Substitutions in a minibinder against a Rap1a immunity protein domain

The target is a Rap1a immunity protein domain-containing protein from Phenylobacterium.

Target sequence: MLWLMALTVVTALPPPVPTHPGFVDAAQLAAICSADGPEAEGPRALCLGYVTGAVDQLLARVPGRRPATVCPPADLTPKAAVDAVMRYARFAATGKGIGAADFVRFALERAYPCPVDRSRR

Starting binder, 63 residues: MELEAKRASDGGVVVMVSDPEADEQIMVKASPEDARRLVEAVLRSPSAAAGIEVLREYDRRTQ

Folding the sequences together gives this model.
């Protein structure tokens, strides 16, 4: 007679984890990336560091079912990624609660959409 | 008028409306159900300015 025993609880269903809002939101990133004038070097370096880190994470290969939503050229440069973010920045002033990493993804999805047949219709 | 809705990583939906002629734009983050209602209200709006105001009103209400 066995006894079951086993509470295979090890990972049943994780509860919804309270989400950390992220360290940077869309408005902060847009302001940092758009900085100009005599003190712009610091903010612009921060922009480059944040955007390139976010893009690297976005493009990291994850085997599995999620189709890619961003299809940049193989020679995408950090500057081109920042330029894409800056073109999207006009939305950021009103983006309460929108994390900067999502904002970078939205910008890259507009600038480098994947081939047509899967993303529409 | 341009209208987009994009899924955020936390499960919310970001709704974006722009009026290129007036150089005005707005984005708000909402639950999926609210986002669907916002999109429908924007699509029924008589103008791009009215559509942007739909999102501004939502944003003011949900501060």

All structures and effects on binding described here are computed predictions of the interface, not measurements.

1. What do V14I and M16G do to the starting design, which is the current lead? Binder V14 rests against target I98 and F106, and M16 against target Y88 and F91. The variant scores far below the lead and is dropped. I14 keeps the same partners, but G16 has no stable contact, and binder M27 and K29 lose some packing. Removing the methionine side chain probably leaves the target's aromatic rings poorly covered, though the isoleucine may also contribute.

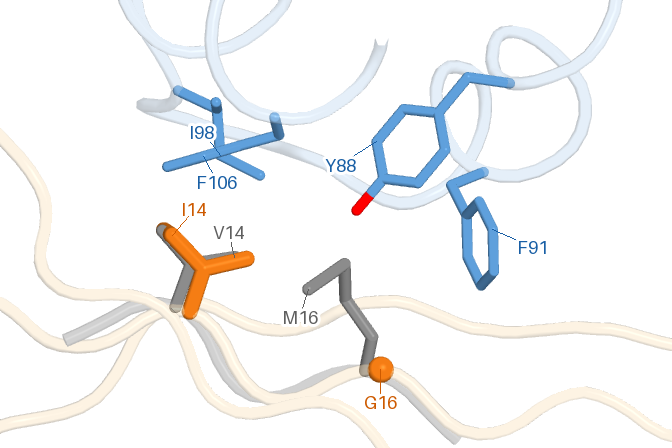
V14I and M16G beside target Y88, F91, I98 and F106, with old side chains in gray, new ones in orange and target residues in blue. Throughout, dashed lines are the polar contacts of just the one model drawn; the discussion ignores those that don't recur across predictions.

2. How does the binder respond to K6S with M27F? Its K6 lies along target F106 and forms a salt bridge with E109. Its M27 nestles among target F91, G95, I98 and F103, with a backbone hydrogen bond to T94. This pair scores far below the current lead. S6 loses the salt bridge, F27 trades G95 and I98 for Y88 and F106, and binder M16 loses its aromatic partners. The rigid ring may be displacing its neighbor.

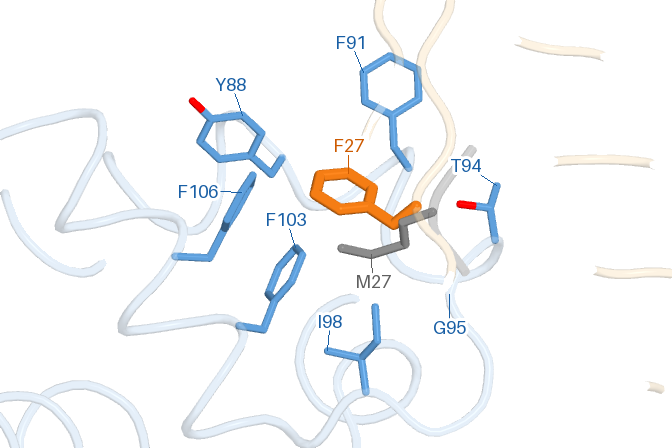
M27F with target Y88, F91, T94, G95, I98, F103 and F106.

3. What follows from E4Y and M27Q? Binder E4 pairs with the positive charge of target R110, while M27 occupies the hydrophobic patch around target F91, I98 and F103. The result is a score far below the lead's. Y4 leans on R110 without a salt bridge, and Q27 touches A92 and I98 but neither phenylalanine. Losing a charge pair and placing an amide on an oily surface are both plausible costs.

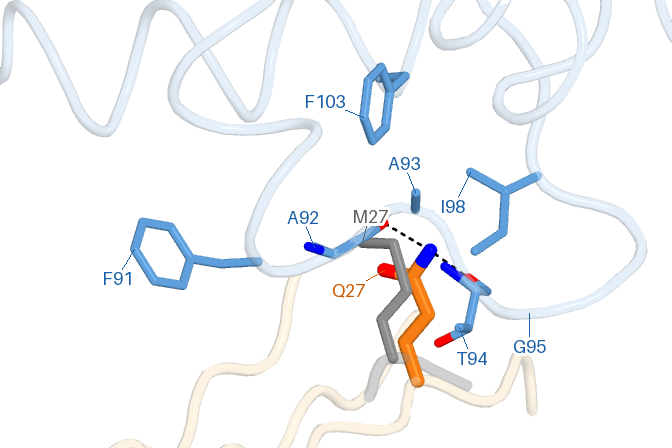
M27Q with target F91, A92, T94, G95, I98 and F103.

4. How does M27F fare alongside E4D? The old binder residues again hold the salt bridge to target R110 and the patch around F91. This variant scores below the current lead. D4, apparently too short to reach R110, only grazes Y88. F27 meets target Y88, I98 and F103 but leaves F91, and binder M16 loses its packing as in round 2, suggesting that the ring competes with it for space.

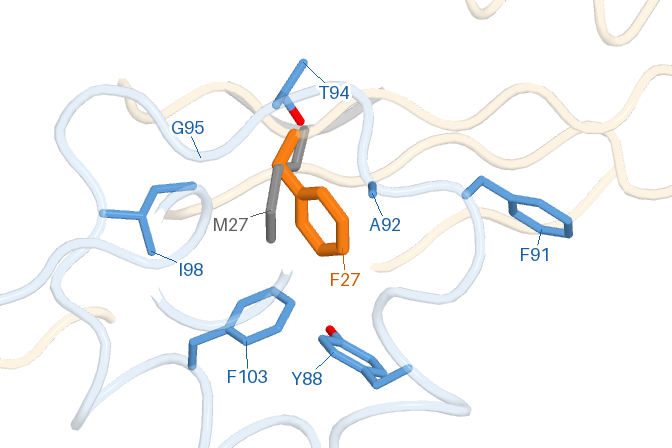
M27F with target Y88, F91, T94, G95, I98 and F103.

5. What happens with Q25Y and I26A? Binder Q25 lies against target R90 and F91, and I26 against T94. The variant scores about level with the lead, which stays in place. Y25 keeps the glutamine's partners, while A26 only brushes F91 and T94. Either both substitutions matter little, or a gain from the larger ring offsets a loss from the smaller alanine.

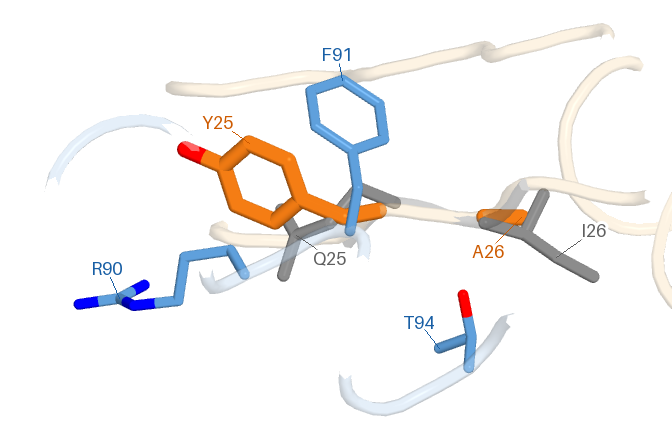
Q25Y and I26A with target R90, F91 and T94.

6. What is the effect of A8S and D59E? Binder A8 makes glancing contact with target D102 and R105, and D59, in the second helix, has no lasting target partner. The score is essentially unchanged, and neither substitution is kept. S8 remains as marginal as alanine, and E59 just skims target T94 and K96. Both positions seem too peripheral for such mild changes to register.

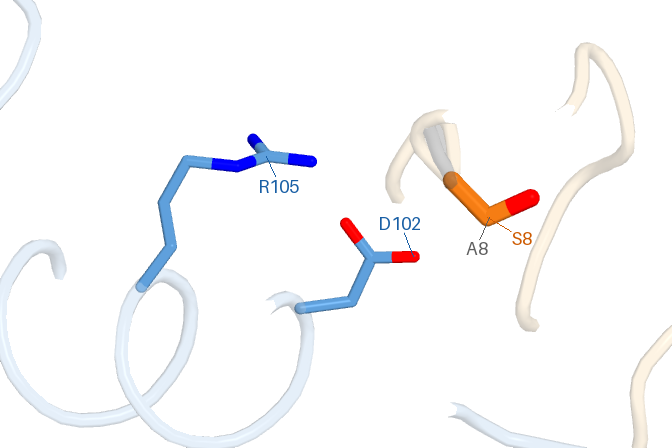
A8S with target D102 and R105.

7. Where do R7K and M16L leave the design? Binder R7 hydrogen-bonds to target R105 through the backbone, and M16 covers target Y88 and F91. Together they score below the current lead. K7 preserves the backbone bond, whereas L16 leaves F91 and only grazes Y88 and R110. Leucine is the likelier cause: although hydrophobic, it is shorter and branched, and may lack methionine's reach.

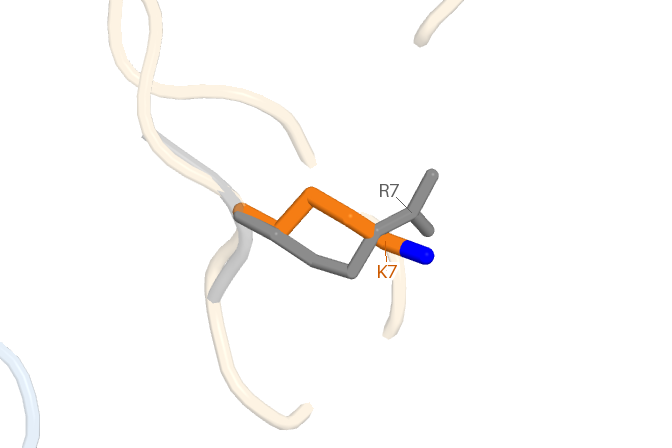
R7K, with no target residue close enough to be drawn.

8. What comes of M16Q with M27H? These binder methionines share target F91, with M16 also touching Y88 and M27 reaching G95, I98 and F103. The variant scores far below the lead. Q16 finds no consistent partner, and H27 keeps only I98, losing even the backbone bond to T94. More polar side chains appear poorly suited to this hydrophobic surface, although their separate effects are unknown.

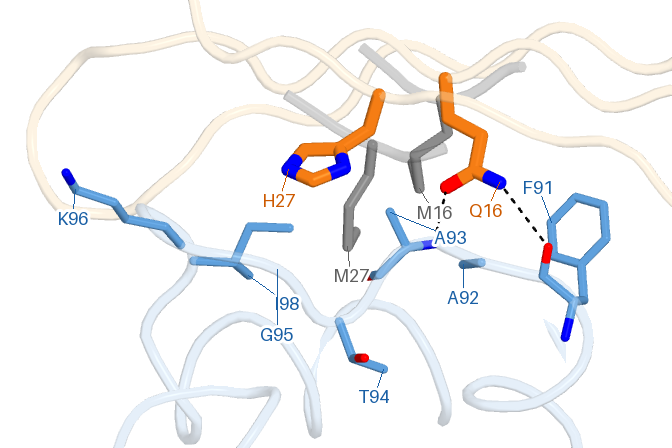
M27H and M16Q with target F91, A92, T94, G95, K96 and I98.

9. How do E4D and K29D compare with the current lead? Binder E4 forms the salt bridge to target R110, and K29 lies against I98 while hydrogen-bonding to the backbone of G97. They score below it. D4 loses steady contact, and D29 retains I98 but not the hydrogen bond. Aspartate is probably too short at position 4, and at 29 it cannot donate to a backbone carbonyl as lysine can.

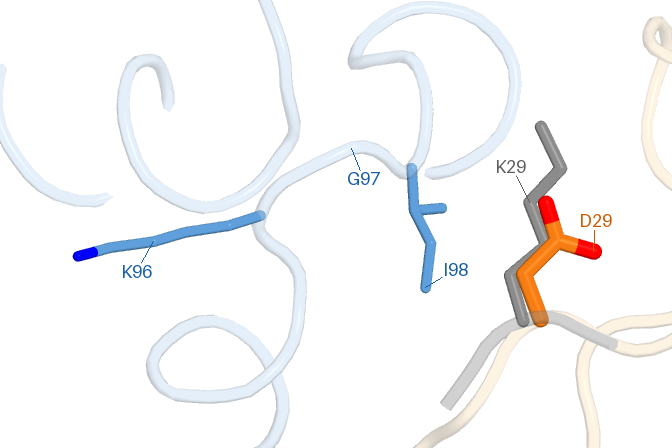
K29D with target K96, G97 and I98.

10. What do K6W and V28M bring? Binder K6 touches target F106 and pairs with E109, while V28 has no regular contact with the target. The pair scores above the current lead and replaces it. W6 gives up the salt bridge but spreads across I98, D102, F103 and F106, whereas M28 merely brushes I98. Binder E4 and M16 also gain F106, though V14, M16 and I26 each shed some packing. Burial of the broad indole ring is the likely benefit, but neither substitution is tested alone.

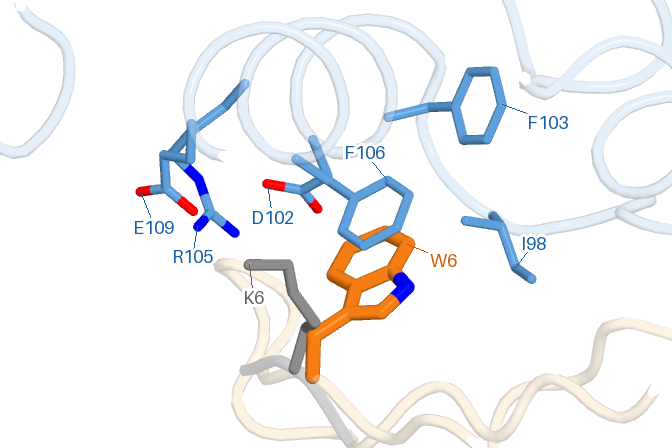
K6W with target I98, D102, F103, R105, F106 and E109.

11. How does the lead, now carrying W6 and M28, take M16F and Q25Y? Binder M16 touches target F91 and F106, and Q25 touches R90 and F91. The score falls far below the lead's. F16 adds Y88 and Y25 keeps the old partners, but binder E4, W6 and S18 lose contacts with F106, F103 and F91, respectively. Since Y25 is tolerated in round 5, a stiff ring at 16 disturbing the nearby packing is the more plausible explanation.

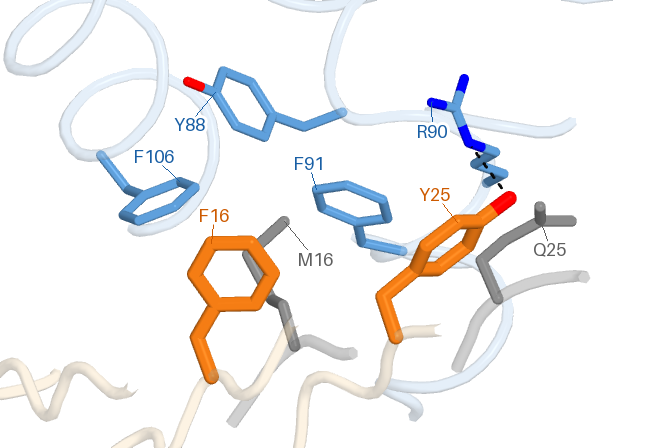
Q25Y and M16F with target Y88, R90, F91 and F106.

12. What results from R7K and V14M? Binder R7 supplies the backbone bond to target R105, and V14 sits against I98. This variant scores far below the current lead. The prediction gives no reliable binding arrangement, so contacts cannot explain the drop. Lysine keeps the backbone bond in round 7, which points tentatively to the longer methionine crowding position 14.

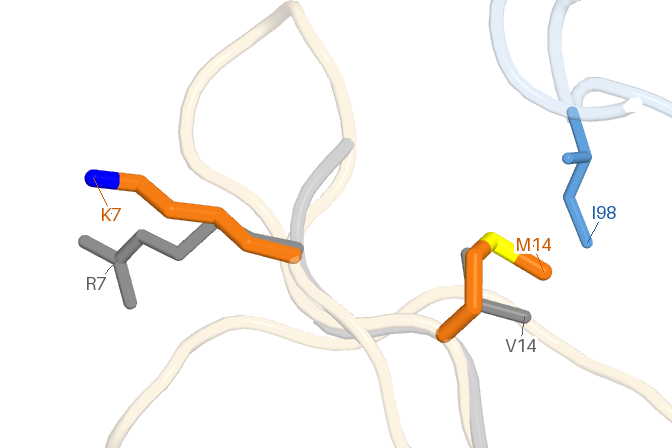
V14M and R7K laid onto the earlier design's pose, with target I98.

13. What difference do Q25I and I26V make? Binder Q25 rests on target R90 and F91, while I26 now only skims F91 and T94. The pair scores below the lead. Both new residues keep the same partners, so the contacts offer no clear reason. One possibility is that isoleucine, lacking a polar tip, is a poorer neighbor for the charged R90.

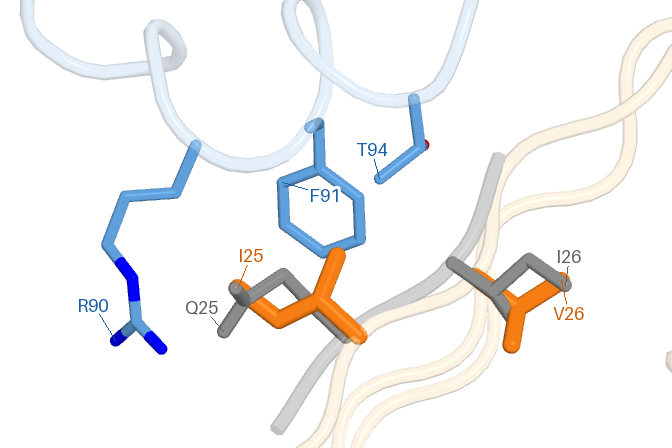
Q25I and I26V with target R90, F91 and T94.

14. How does R7K do when paired with M28I? Binder R7 makes its backbone bond to target R105, and M28 lightly touches I98. The variant scores on a par with the current lead and is not adopted. Both contacts persist, as expected for a backbone bond and a marginal side chain. This suggests that the drops in rounds 7 and 12 come mainly from M16L and V14M.

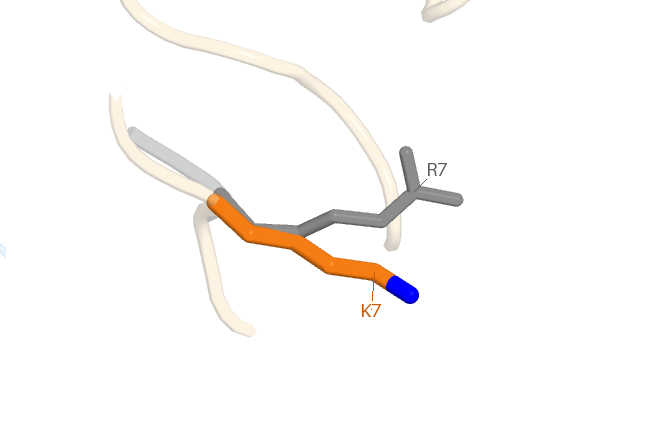
R7K, with no target residue near enough to appear.

15. What happens with W6Y and S18W? Binder W6 spans target I98, D102, F103 and F106, and S18 sits against F91. Their replacements score far below the lead. The binder shifts on the target: Y6 touches only F106 and E109, and W18 leaves F91 to graze R110. Tyrosine may cover too little surface, tryptophan may be too bulky for position 18, or both.

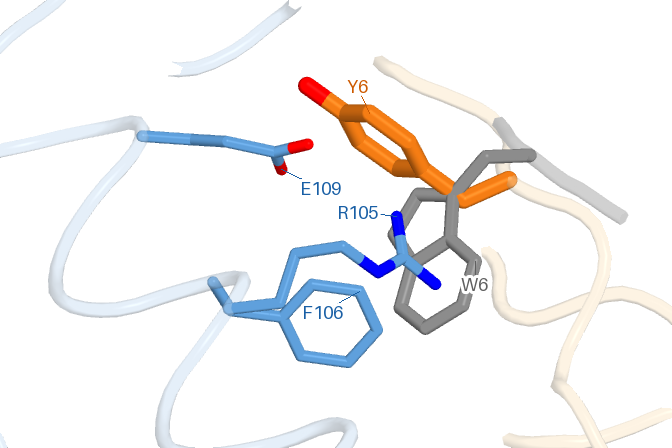
W6Y with target R105, F106 and E109, the old binder laid onto the new pose.

16. What is the outcome of S9N and M27E? Binder S9, in a loop, hydrogen-bonds to target D102 through both backbone and side chain. M27 contacts target F91, I98 and F103 and bonds to T94 through the backbone. The variant scores far below the current lead. It cannot be placed on the target with confidence, so any reason is conjecture. Burying a negative charge at 27 would be costly, and asparagine may also upset the bonds to D102.

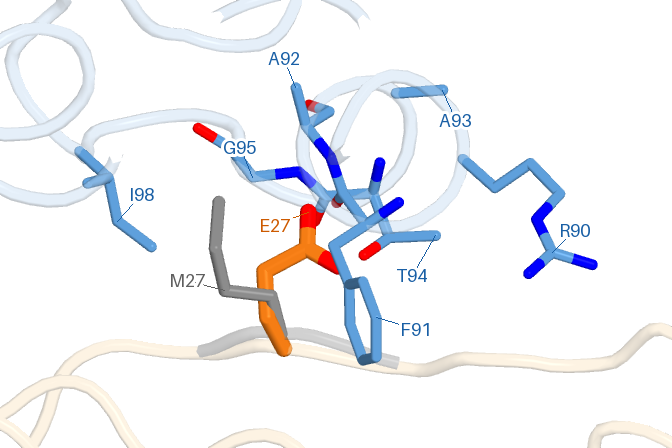
M27E laid onto the earlier design's pose, with target R90, F91, T94, G95 and I98.

17. How does the design handle E4Q and K29R? Binder E4 touches target F106 and pairs with R110, while K29 contacts I98 and the backbone of G97. It scores far below the lead with these substitutions. No dependable pose emerges to show why. Glutamine cannot form the salt bridge, and arginine's broader tip may fit poorly beside G97, but their effects cannot be separated.

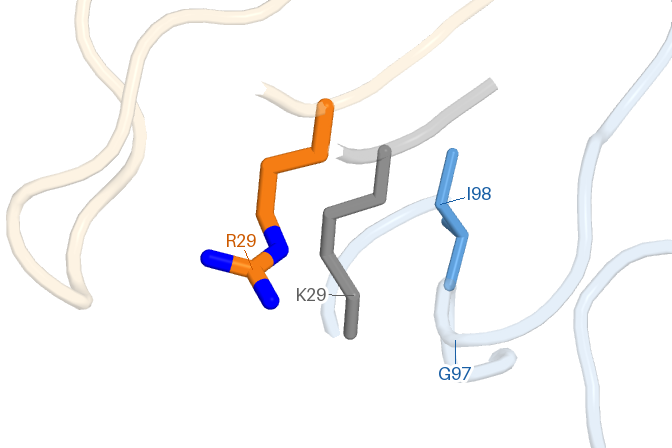
K29R with target G97 and I98.

18. What does Q25Y do in combination with I26L? Binder Q25 lies against target R90 and F91, and I26 makes only faint contact with F91 and T94. This variant scores above the current lead and takes its place. Y25 keeps both partners and adds a hydrogen bond to R90, and L26 settles against T94, although binder M27 loses F103. Y25 brings no gain in rounds 5 and 11, so its benefit may depend on its neighbors, or leucine may supply much of the improvement.

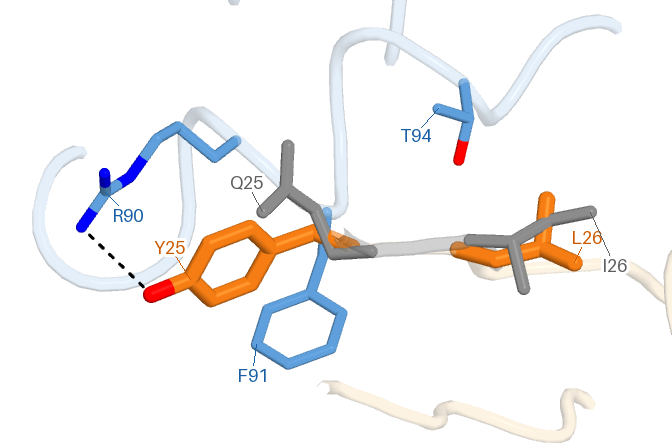
Q25Y and I26L with target R90, F91 and T94.

19. What happens when W6K and M28V restore the starting residues while Y25 and L26 remain? Binder W6 covers target I98, D102, F103 and F106, and M28 grazes I98. The variant scores below the current lead and is set aside. K6 regains the salt bridge to E109 but keeps only F106 of the tryptophan's partners, and V28 remains marginal. Other contacts rearrange, including a new salt bridge from binder E2 to target R110. As in round 10, broad packing at position 6 seems to be worth more than the charge pair.

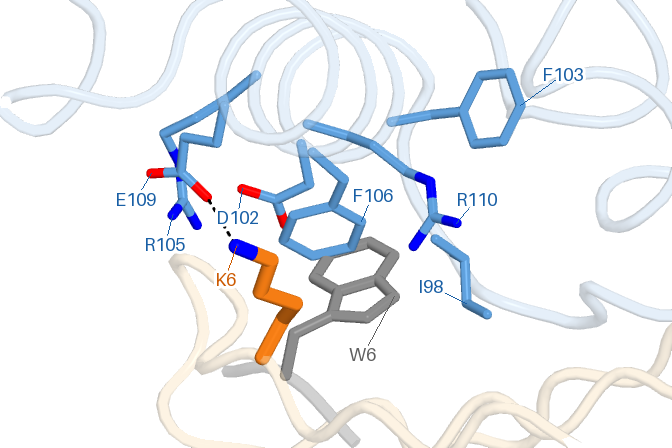
W6K with target I98, D102, F103, R105, F106, E109 and R110.

The best design overall is the lead from round 18. It carries K6W, V28M, Q25Y and I26L, scores above the starting design and has a confidently predicted interface.

Final sequence: MELEAWRASDGGVVVMVSDPEADEYLMMKASPEDARRLVEAVLRSPSAAAGIEVLREYDRRTQ

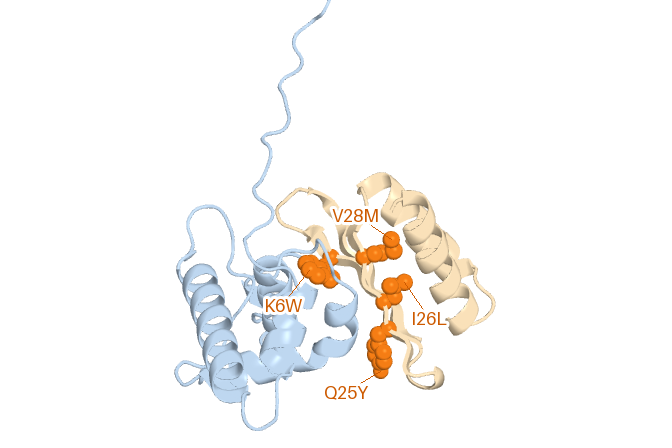
The whole final complex, with the target in pale blue, the binder in pale orange and the side chains that differ from the start as orange spheres.

What does this target want from a binder? The predictions favor strands that cover its hydrophobic surface at Y88, F91, I98, F103 and F106 with well-fitted side chains. On the binder, that means a broad tryptophan at 6, a compact valine at 14 and flexible methionines at 16 and 27. Tyrosine at 25 with leucine at 26 suits the edge formed by target R90, F91 and T94.

Around this center, the predictions favor keeping the polar contacts: binder E4 with target R110, S9 with D102, and K29 with the backbone of G97. Binder positions 7 and 27 contribute backbone bonds to target R105 and T94, and in the final model binder D23 also pairs with target R90. Binder positions 7, 8, 28 and 59 appear to accept conservative changes.

The predictions disfavor variants with rings or polar side chains at binder positions 16 and 27, glycine or leucine at 16, methionine at 14 or tryptophan at 18. The same holds for shortening or neutralizing E4 and for replacing K29 with aspartate or arginine. Because every round changes a pair of residues, these preferences for individual positions remain inferences.